The target was a bacterial thioesterase, an enzyme of the kind that hydrolyses thioester bonds. Its site was a patch of β-strands, including one near the N-terminus, bordered by helix and loops.

Target sequence: MFTQTMIAGWGDMDFNSHMRNTAYLDKSADSRMLFFAAHGFSAQEFARRRIGPVVRKDEVDYFREVNLLETIEVGLSLAGLSEDGSRFRLCNEFTRADGKPSARVISTGGWLDLAARKLIVPPEALLAAMRLLPRTDDFVALPSSV

The binder was an antibody Fv, made of a heavy chain (HC) and a light chain (LC).

Starting sequences: VH: QVQLQESGPGLVKPSETLSLTCTVSGFSIIFSVWHWVRQAPGKGLEWLGVIHIQGENLYNTPFTSRLTISVDTSKNQFSLKLSSVTAADTAVYYCARYRTHAFQHWGQGTLVTVSS VL: EIVLTQSPDFQSVTPKEKVTITCRASQSVDNVLHWYQQKPDQSPKLLIKHASTLESGIPSRFSGSGSGTDFTLTINSLEAEDAATYYCQQLLNFPFTFGQGTKLEIK

The two are predicted to dock like this:
């Protein structure tokens, strides 16, 4: 499983000093961008190609609170993919320091050509990287968006 | 396999800055958080601090004014600087990686002596 | 800050005996309590995670128990190679802390 270790920082907290709902989405995005960067698709490379991921739907299940300055594990897996890679479902699982789940984020999206403002098939290298991710038990094949 | 290796001067004069580097091989530092721990001769383990590449530095309370931990992603290294050292800072310094909820990987440790 | 107090500080032990080391936390750390072994001139080595989960490659004579504030490391049939210093660690709350250590020596 592709996993990153993060710390729930001061800027991630709500009034009760628990990690706020939007921080899970932010850290999910961070996890994905780090994965893409490790496979040749840094933020600079996305900008140079004028392409980027776009999310159309986020589904979040919250299980347990994350405390201030808690160390967490953020997993990344593939919950769905179209054959051409133009549509994806990415899953981030958040694990507390005690090993218990905190949240699960599933984001459904695709790839945008920022100049043309059109959905596209991703570059072959990016699709190949996506296929390296472990699949969720409920992985589904998706229809193409192009 | 992931390996961590501490390096730096073994002798530092009082009031100067102790500077150490941990070189990580077999794993990219951008995917984890990285710790420093020390052990004075004949004493127990003392946690010093942690860093993530996004600059989330946390330091143990006695060290907040003297300790800096930093990252060099191009060399896959992270470093420790401890200013205004005294003989009490003489210790073996370890770097460590948090993985699967605990400190699974440790460097071999390097002794730093603070002496005139 | 969460203080971890180990007992005993030192114990001289005979091979084949059962050895028990305790760790008491000043406030609950749930199960986020880990055990390390450190032999002379070596780095610490992870033995047990989350109070009771034995790390891969660690002999089954080692076991851990407890939750909350009271924790125990047990060596069920001591071997000469187990002479070392043992540390508990909590990683639940900042600042992260270690117990003061328990040194085991062979008689």
């Amino acid at each position: 499983m592709f996993t990153q270790t993060m710390i729930a920082g001061w800027g991630d907290m709500d009034f009760n000093s628990h990690m706020r709902n939007t921080a899970y989405l932010d850290k999910s995005a961070d996890s994905r961008m780090l994965f893409f960067a490790a496979h040749g698709f840094s933020a600079q490379e996305f900008a140079r190609r004028r392409i980027g991921p776009v999310v159309r739907k986020d589904e979040v299940d919250y299980f347990r609170e994350v405390n201030l300055l808690e160390t967490i594990e953020v997993g990344l897996s593939l919950a769905g993919l179209s054959e051409d890679g133009s549509r994806f479902r990415l899953c981030n699982e958040f694990t507390r320091a005690d090993g218990k789940p905190s949240a699960r984020v599933i984001s459904t999206g695709g790839w945008l050509d920022l100049a043309a403002r059109k959905l596209i098939v991703p570059p072959e290298a990016l699709l190949a990287a996506m296929r390296l991710l472990p699949r969720t038990d409920d992985f589904v094949a998706l229809p193409s968006s192009v | 396999q992931v390996q961590l290796q501490e390096s730096g001067p073994g002798l530092v004069k009082p009031s100067e800055t102790l500077s150490l580097t941990c070189t990580v091989s077999g794993f990219s530092i951008i995917f984890s958080v990285w710790h420093w721990v020390r052990q004075a001769p004949g004493k127990g383990l003392e946690w010093l601090g942690v860093i993530h590449i996004q600059g989330e530095n946390l330091y143990n309370t006695p060290f907040t004014s003297r300790l800096t931990i930093s990252v060099d992603t191009s060399k896959n290294q992270f470093s420790l600087k401890l200013s205004s050292v005294t003989a009490a800072d003489t210790a073996v310094y370890y770097c460590a990686r948090y993985r699967t909820h605990a400190f699974q990987h440790w460097g071999q440790g390097t002794l730093v002596t603070v002496s005139s | 800050e969460i203080v971890l107090t180990q007992s005993p500080d030192f114990q001289s032990v005979t091979p084949k005996e059962k050895v028990t080391i305790t760790c008491r936390a000043s406030q609950s750390v749930d199960n986020v309590l880990h055990w390390y072994q450190q032999k002379p001139d070596q780095s610490p080595k992870l033995l047990i995670k989350h109070a009771s989960t034995l790390e891969s490659g660690i002999p089954s004579r080692f076991s851990g128990s407890g939750s909350g504030t009271d924790f125990t490391l047990t060596i069920n049939s001591l071997e000469a190679e187990d002479a070392a210093t043992y540390y508990c660690q909590q990683l639940l709350n900042f600042p992260f802390t270690f117990g003061q250590g328990t040194k085991l020596e062979i008689k």

Residues are numbered sequentially along each chain, not by an antibody scheme. All structures and binding outcomes here were predicted by computer, and none was measured.

In the starting model, HC F31 lay against target F2, Q4, L34 and A38, and its backbone hydrogen-bonded to that of target T5. CDR-H2 covered target I7, while the LC met the loop carrying target A97 and D98. Each candidate was built on, and compared with, the best design so far, called the template.

The first candidate was HC H52Q/H101L with LC F96L. HC H52 had hydrogen-bonded to the backbone of target T5, HC H101 had rested on target T95, and LC F96 had grazed target L69 and T71. Computed binding was far weaker. The model found no reliable placement for this binder, so although losing the histidine contacts may have mattered, no single mutation could be blamed.

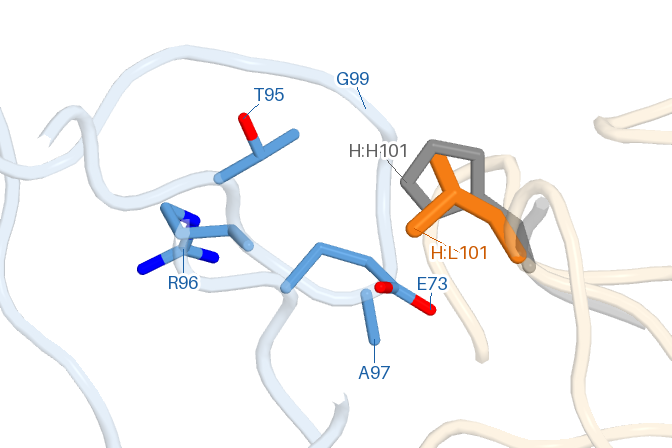
HC H101L is shown near target E73, T95 and A97, with the old side chain gray, the new one orange and target residues blue. Only one of the repeated predictions is pictured each time, with dashes for its possible hydrogen bonds; the description keeps to bonds found in a majority of the models.

Next came HC I30V/S32A with LC F96Y. The old residues made only light contact: HC I30 with target L34, HC S32 with target T5, and LC F96 with target L69 and T71. The predicted effect was about neutral. HC V30 settled against target L34, LC Y96 hydrogen-bonded to target T71, and CDR-H3 gained hydrogen bonds to target T3 and E73. Such bonds may only have repaid the cost of stripping water from polar groups. The mutations were not kept.

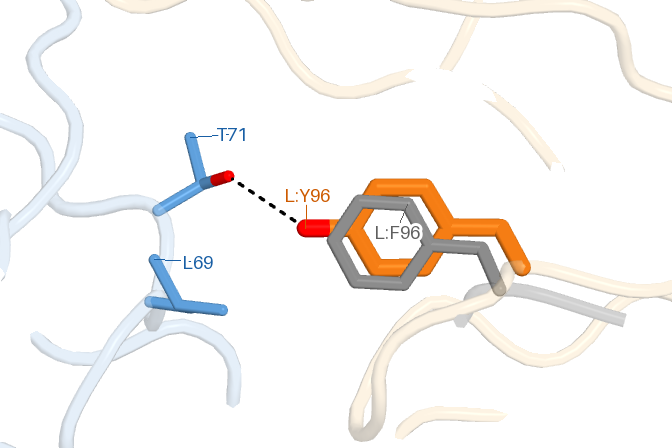
LC F96Y is shown with target L69 and T71.

HC E56M/L58F was combined with LC N31R. HC E56 had no steady partner, HC L58 lay on target I7 and L69, and LC N31 leaned on target D98 and hydrogen-bonded to its backbone. With these mutations, the modelled association seemed to deteriorate. HC F58 kept the same partners, HC M56 brushed target I7 and K27, and HC Q54 reached target D30, but LC R31 scarcely met target D98. The lost backbone bond was a plausible cost, and an opposite charge did not guarantee a salt bridge.

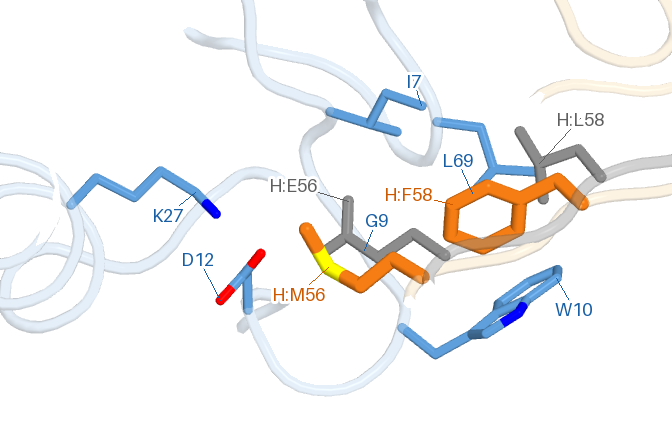
HC E56M/L58F is shown with target I7, W10, K27 and L69.

HC V33M lengthened a side chain that sat against target T5 and I7. This binder was predicted to be much looser than the template. No trustworthy complex emerged, but a reasonable inference was that methionine needed more room than the target strand left it.

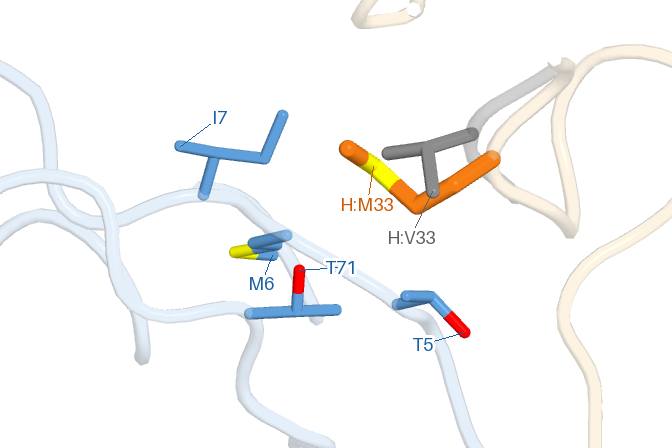
HC V33M is overlaid on the template's pose, beside target T5, M6, I7 and T71.

HC V50I added one carbon to a CDR-H2 residue touching target I7. Introducing it brought a steep decline in predicted binding. The binder could not be placed with confidence, so crowding around target I7 remained only a guess. Even a chemically conservative mutation can be costly within an interface.

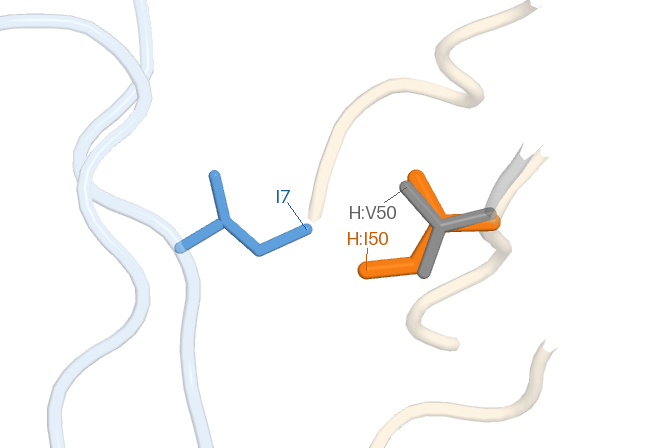
HC V50I is shown beside target I7.

HC Q104N was joined with LC F94T/P95Q. Of the old residues, only LC F94 had a steady contact, with target L69. The calculation gave far weaker binding and no dependable structure. Losing hydrophobic cover, or a proline that may have shaped CDR-L3, could have been responsible, but the mutations were not separated.

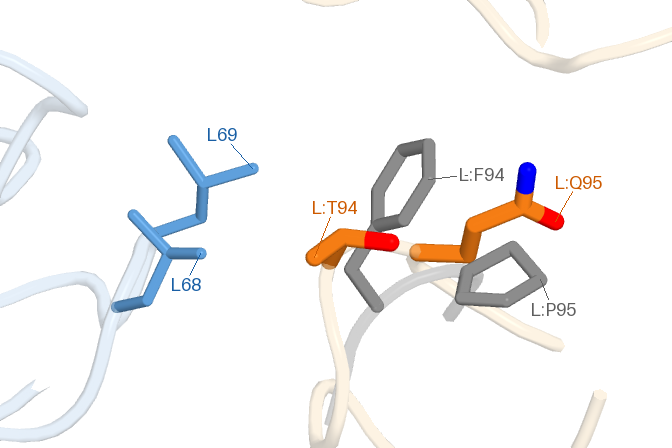
LC F94T/P95Q is shown near target L68 and L69.

LC F94V replaced that same ring on target L69 with a small hydrophobic side chain. It had essentially no predicted effect. Valine still reached target L69, suggesting that this contact did not require an aromatic ring. The starting design remained the template.

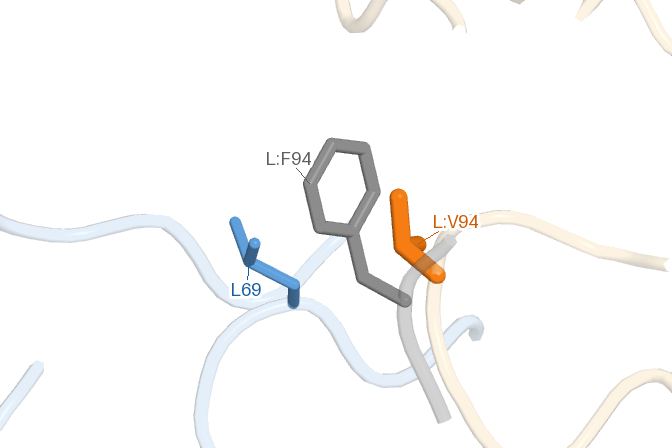
LC F94V is shown beside target L69.

HC V33A shortened the side chain lying against target T5 and I7. With it, the predicted association improved. Alanine retained only target T5. Nearby, HC V50 left target I7, while HC H52 moved onto it and gave up its backbone bond to target T5. Taken with the methionine result, this suggested a tight spot where less bulk let the surfaces settle more comfortably. This candidate became the template.

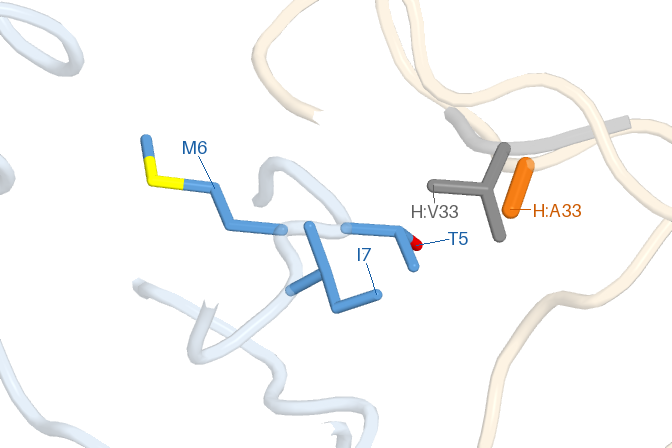
HC V33A is shown with target T5, M6 and I7.

HC F31Y/A33V/E56I followed. In the template, HC F31 touched target F2, L34 and A38, HC A33 touched target T5, and HC E56 skimmed target I7, W10 and L69. The prediction put this binder on par with the template, which stayed. With valine back, the original contacts around target T5 and I7 returned. HC Y31 lost target A38, HC I56 only grazed target I7, and HC L58 gained target W10. Since valine had been less favorable than alanine, another mutation may have compensated.

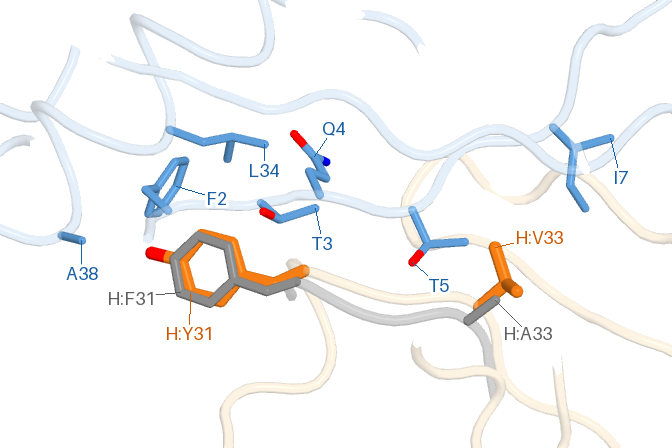
HC F31Y/A33V is shown with target F2, T5, I7, L34 and A38.

HC F31Y alone added a hydroxyl to the ring nestled among target F2, L34 and A38. Introducing it produced no real shift in computed binding, and it was not adopted. Tyrosine kept target F2 and the backbone bond to target T5 but lost the helix contacts, which were apparently dispensable. This left HC E56I as the likelier source of any compensation in the previous candidate.

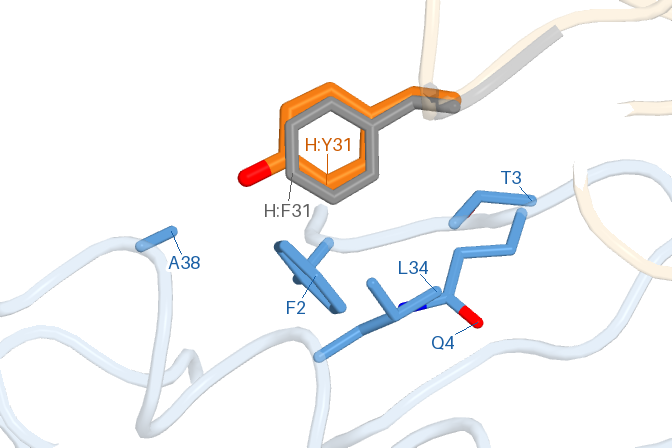
HC F31Y is shown among target F2, Q4, L34 and A38.

HC I53Y put a large aromatic residue at a CDR-H2 position with no steady target contact. Computed binding was weaker, and the template stood. Tyrosine reached target L34, HC V50 regained target I7, and HC H52 recovered its backbone bond to target T5. These gains did not explain the decline.

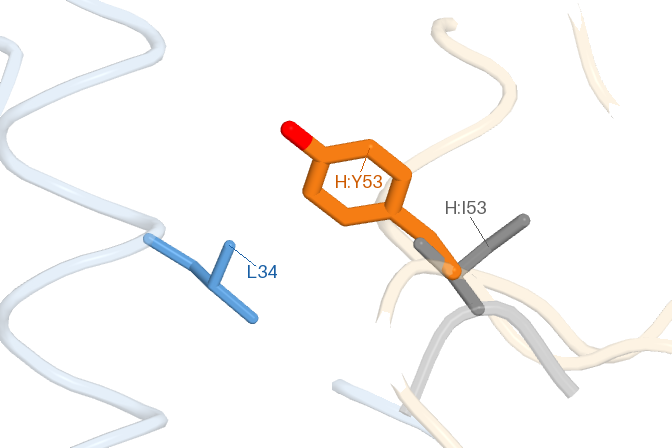
HC I53Y is shown beside target L34.

HC Y98H/R99G was paired with LC H50R. HC Y98 had covered target T5 and T71, HC R99 had hydrogen-bonded to target T3, and LC H50 had bonded to the backbone of target A97 while touching target D98. The prediction was strongly unfavorable, with no credible docked arrangement. Lost contacts or a more flexible CDR-H3 could each have contributed.

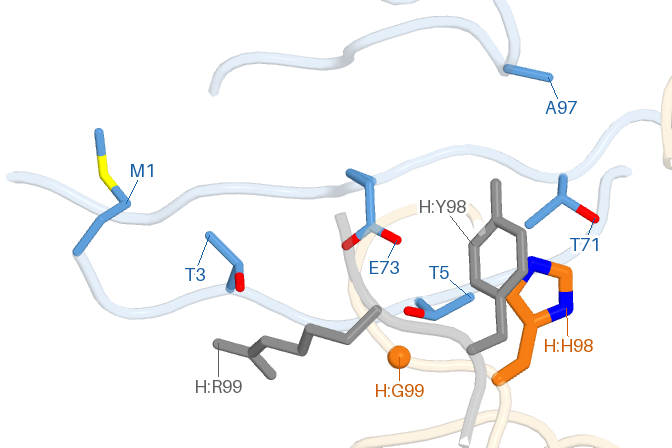
HC Y98H/R99G is shown with target T3, T5, T71 and E73.

HC S32A/H52D/I53Y altered CDR-H1 and CDR-H2 together. HC S32 had brushed target T5, HC H52 had rested on target I7, and HC I53 had lacked a stable partner. With these mutations, the modelled association improved, and all were carried forward. HC D52 stayed against target I7 and hydrogen-bonded to its backbone. HC Y53 now lay across target Q4, M6 and L34 and hydrogen-bonded to target D30, while HC A32 still only brushed target T5. Elsewhere, HC V50 replaced HC L58 on target I7, and CDR-H3 gained contacts with target T3 and E73.

Tyrosine had been unfavorable alone, so its context evidently mattered. Perhaps the small aspartate, a good partner for a backbone NH, positioned the loop so that the ring could fit, but no candidate isolated that effect.

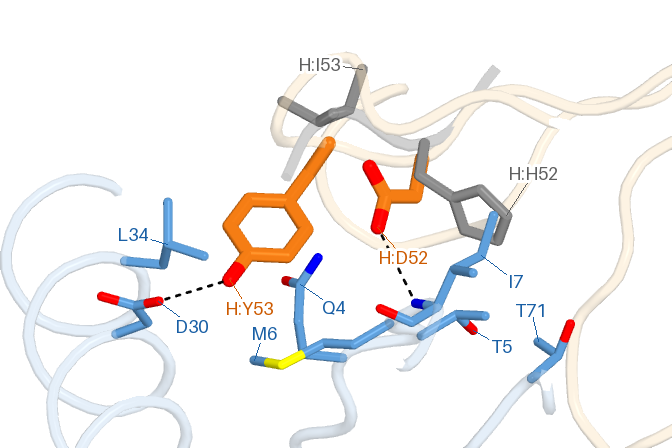
HC H52D/I53Y is shown with target Q4, M6, I7, D30 and L34.

HC E56I replaced a glutamate that by now lay against target I7. This binder was predicted to be tighter than the template and took its place. Isoleucine kept that contact, HC Q54 gained hydrogen bonds to target K27 and the backbone of target I7, and HC F31 gained contact with target L34. A nonpolar side chain probably suited target I7 better, and removing a negative charge near HC D52 may also have helped.

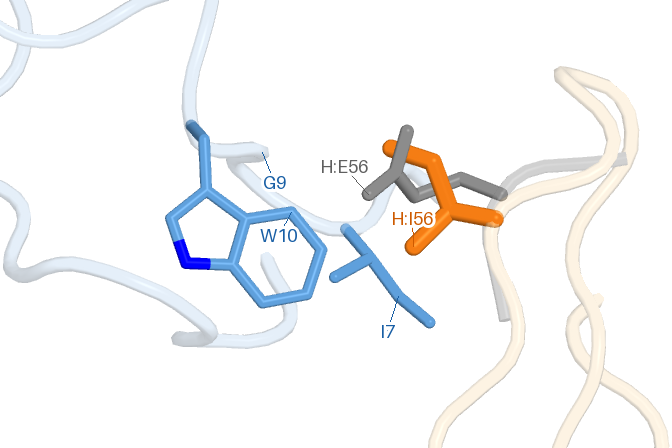
HC E56I is shown with target I7, G9 and W10.

The best design overall therefore carried HC S32A/V33A/H52D/I53Y/E56I and an unchanged LC. It was predicted to bind far better than the start, with a confidently modelled interface.

Final sequences: VH: QVQLQESGPGLVKPSETLSLTCTVSGFSIIFAAWHWVRQAPGKGLEWLGVIDYQGINLYNTPFTSRLTISVDTSKNQFSLKLSSVTAADTAVYYCARYRTHAFQHWGQGTLVTVSS VL: EIVLTQSPDFQSVTPKEKVTITCRASQSVDNVLHWYQQKPDQSPKLLIKHASTLESGIPSRFSGSGSGTDFTLTINSLEAEDAATYYCQQLLNFPFTFGQGTKLEIK

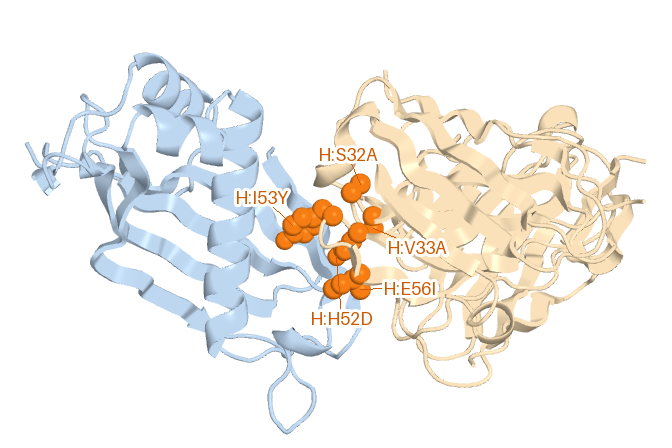
The whole final complex is shown with the target pale blue, the binder pale orange and the mutated side chains as orange spheres.

For this target, the predictions favored a binder that gripped the N-terminal strand through backbone hydrogen bonds: HC R99 to target T3, HC F31 to target T5, and HC D52 and Q54 to target I7. Around those bonds they favored a small residue at HC 33, valine at HC 50 and hydrophobic isoleucine at HC 56. Tyrosine at HC 53 bridged strand and helix, but was favored only in company with HC A32 and D52. Either phenylalanine or tyrosine served at HC 31, and either phenylalanine or valine at LC 94.

The clearest thing to avoid was extra bulk at HC 33 or HC 50. The predictions also supported keeping HC Y98 and H101 over the target strands, and LC N31 and H50 on the loop at target A97 and D98, though less firmly, because those residues were only ever mutated alongside others.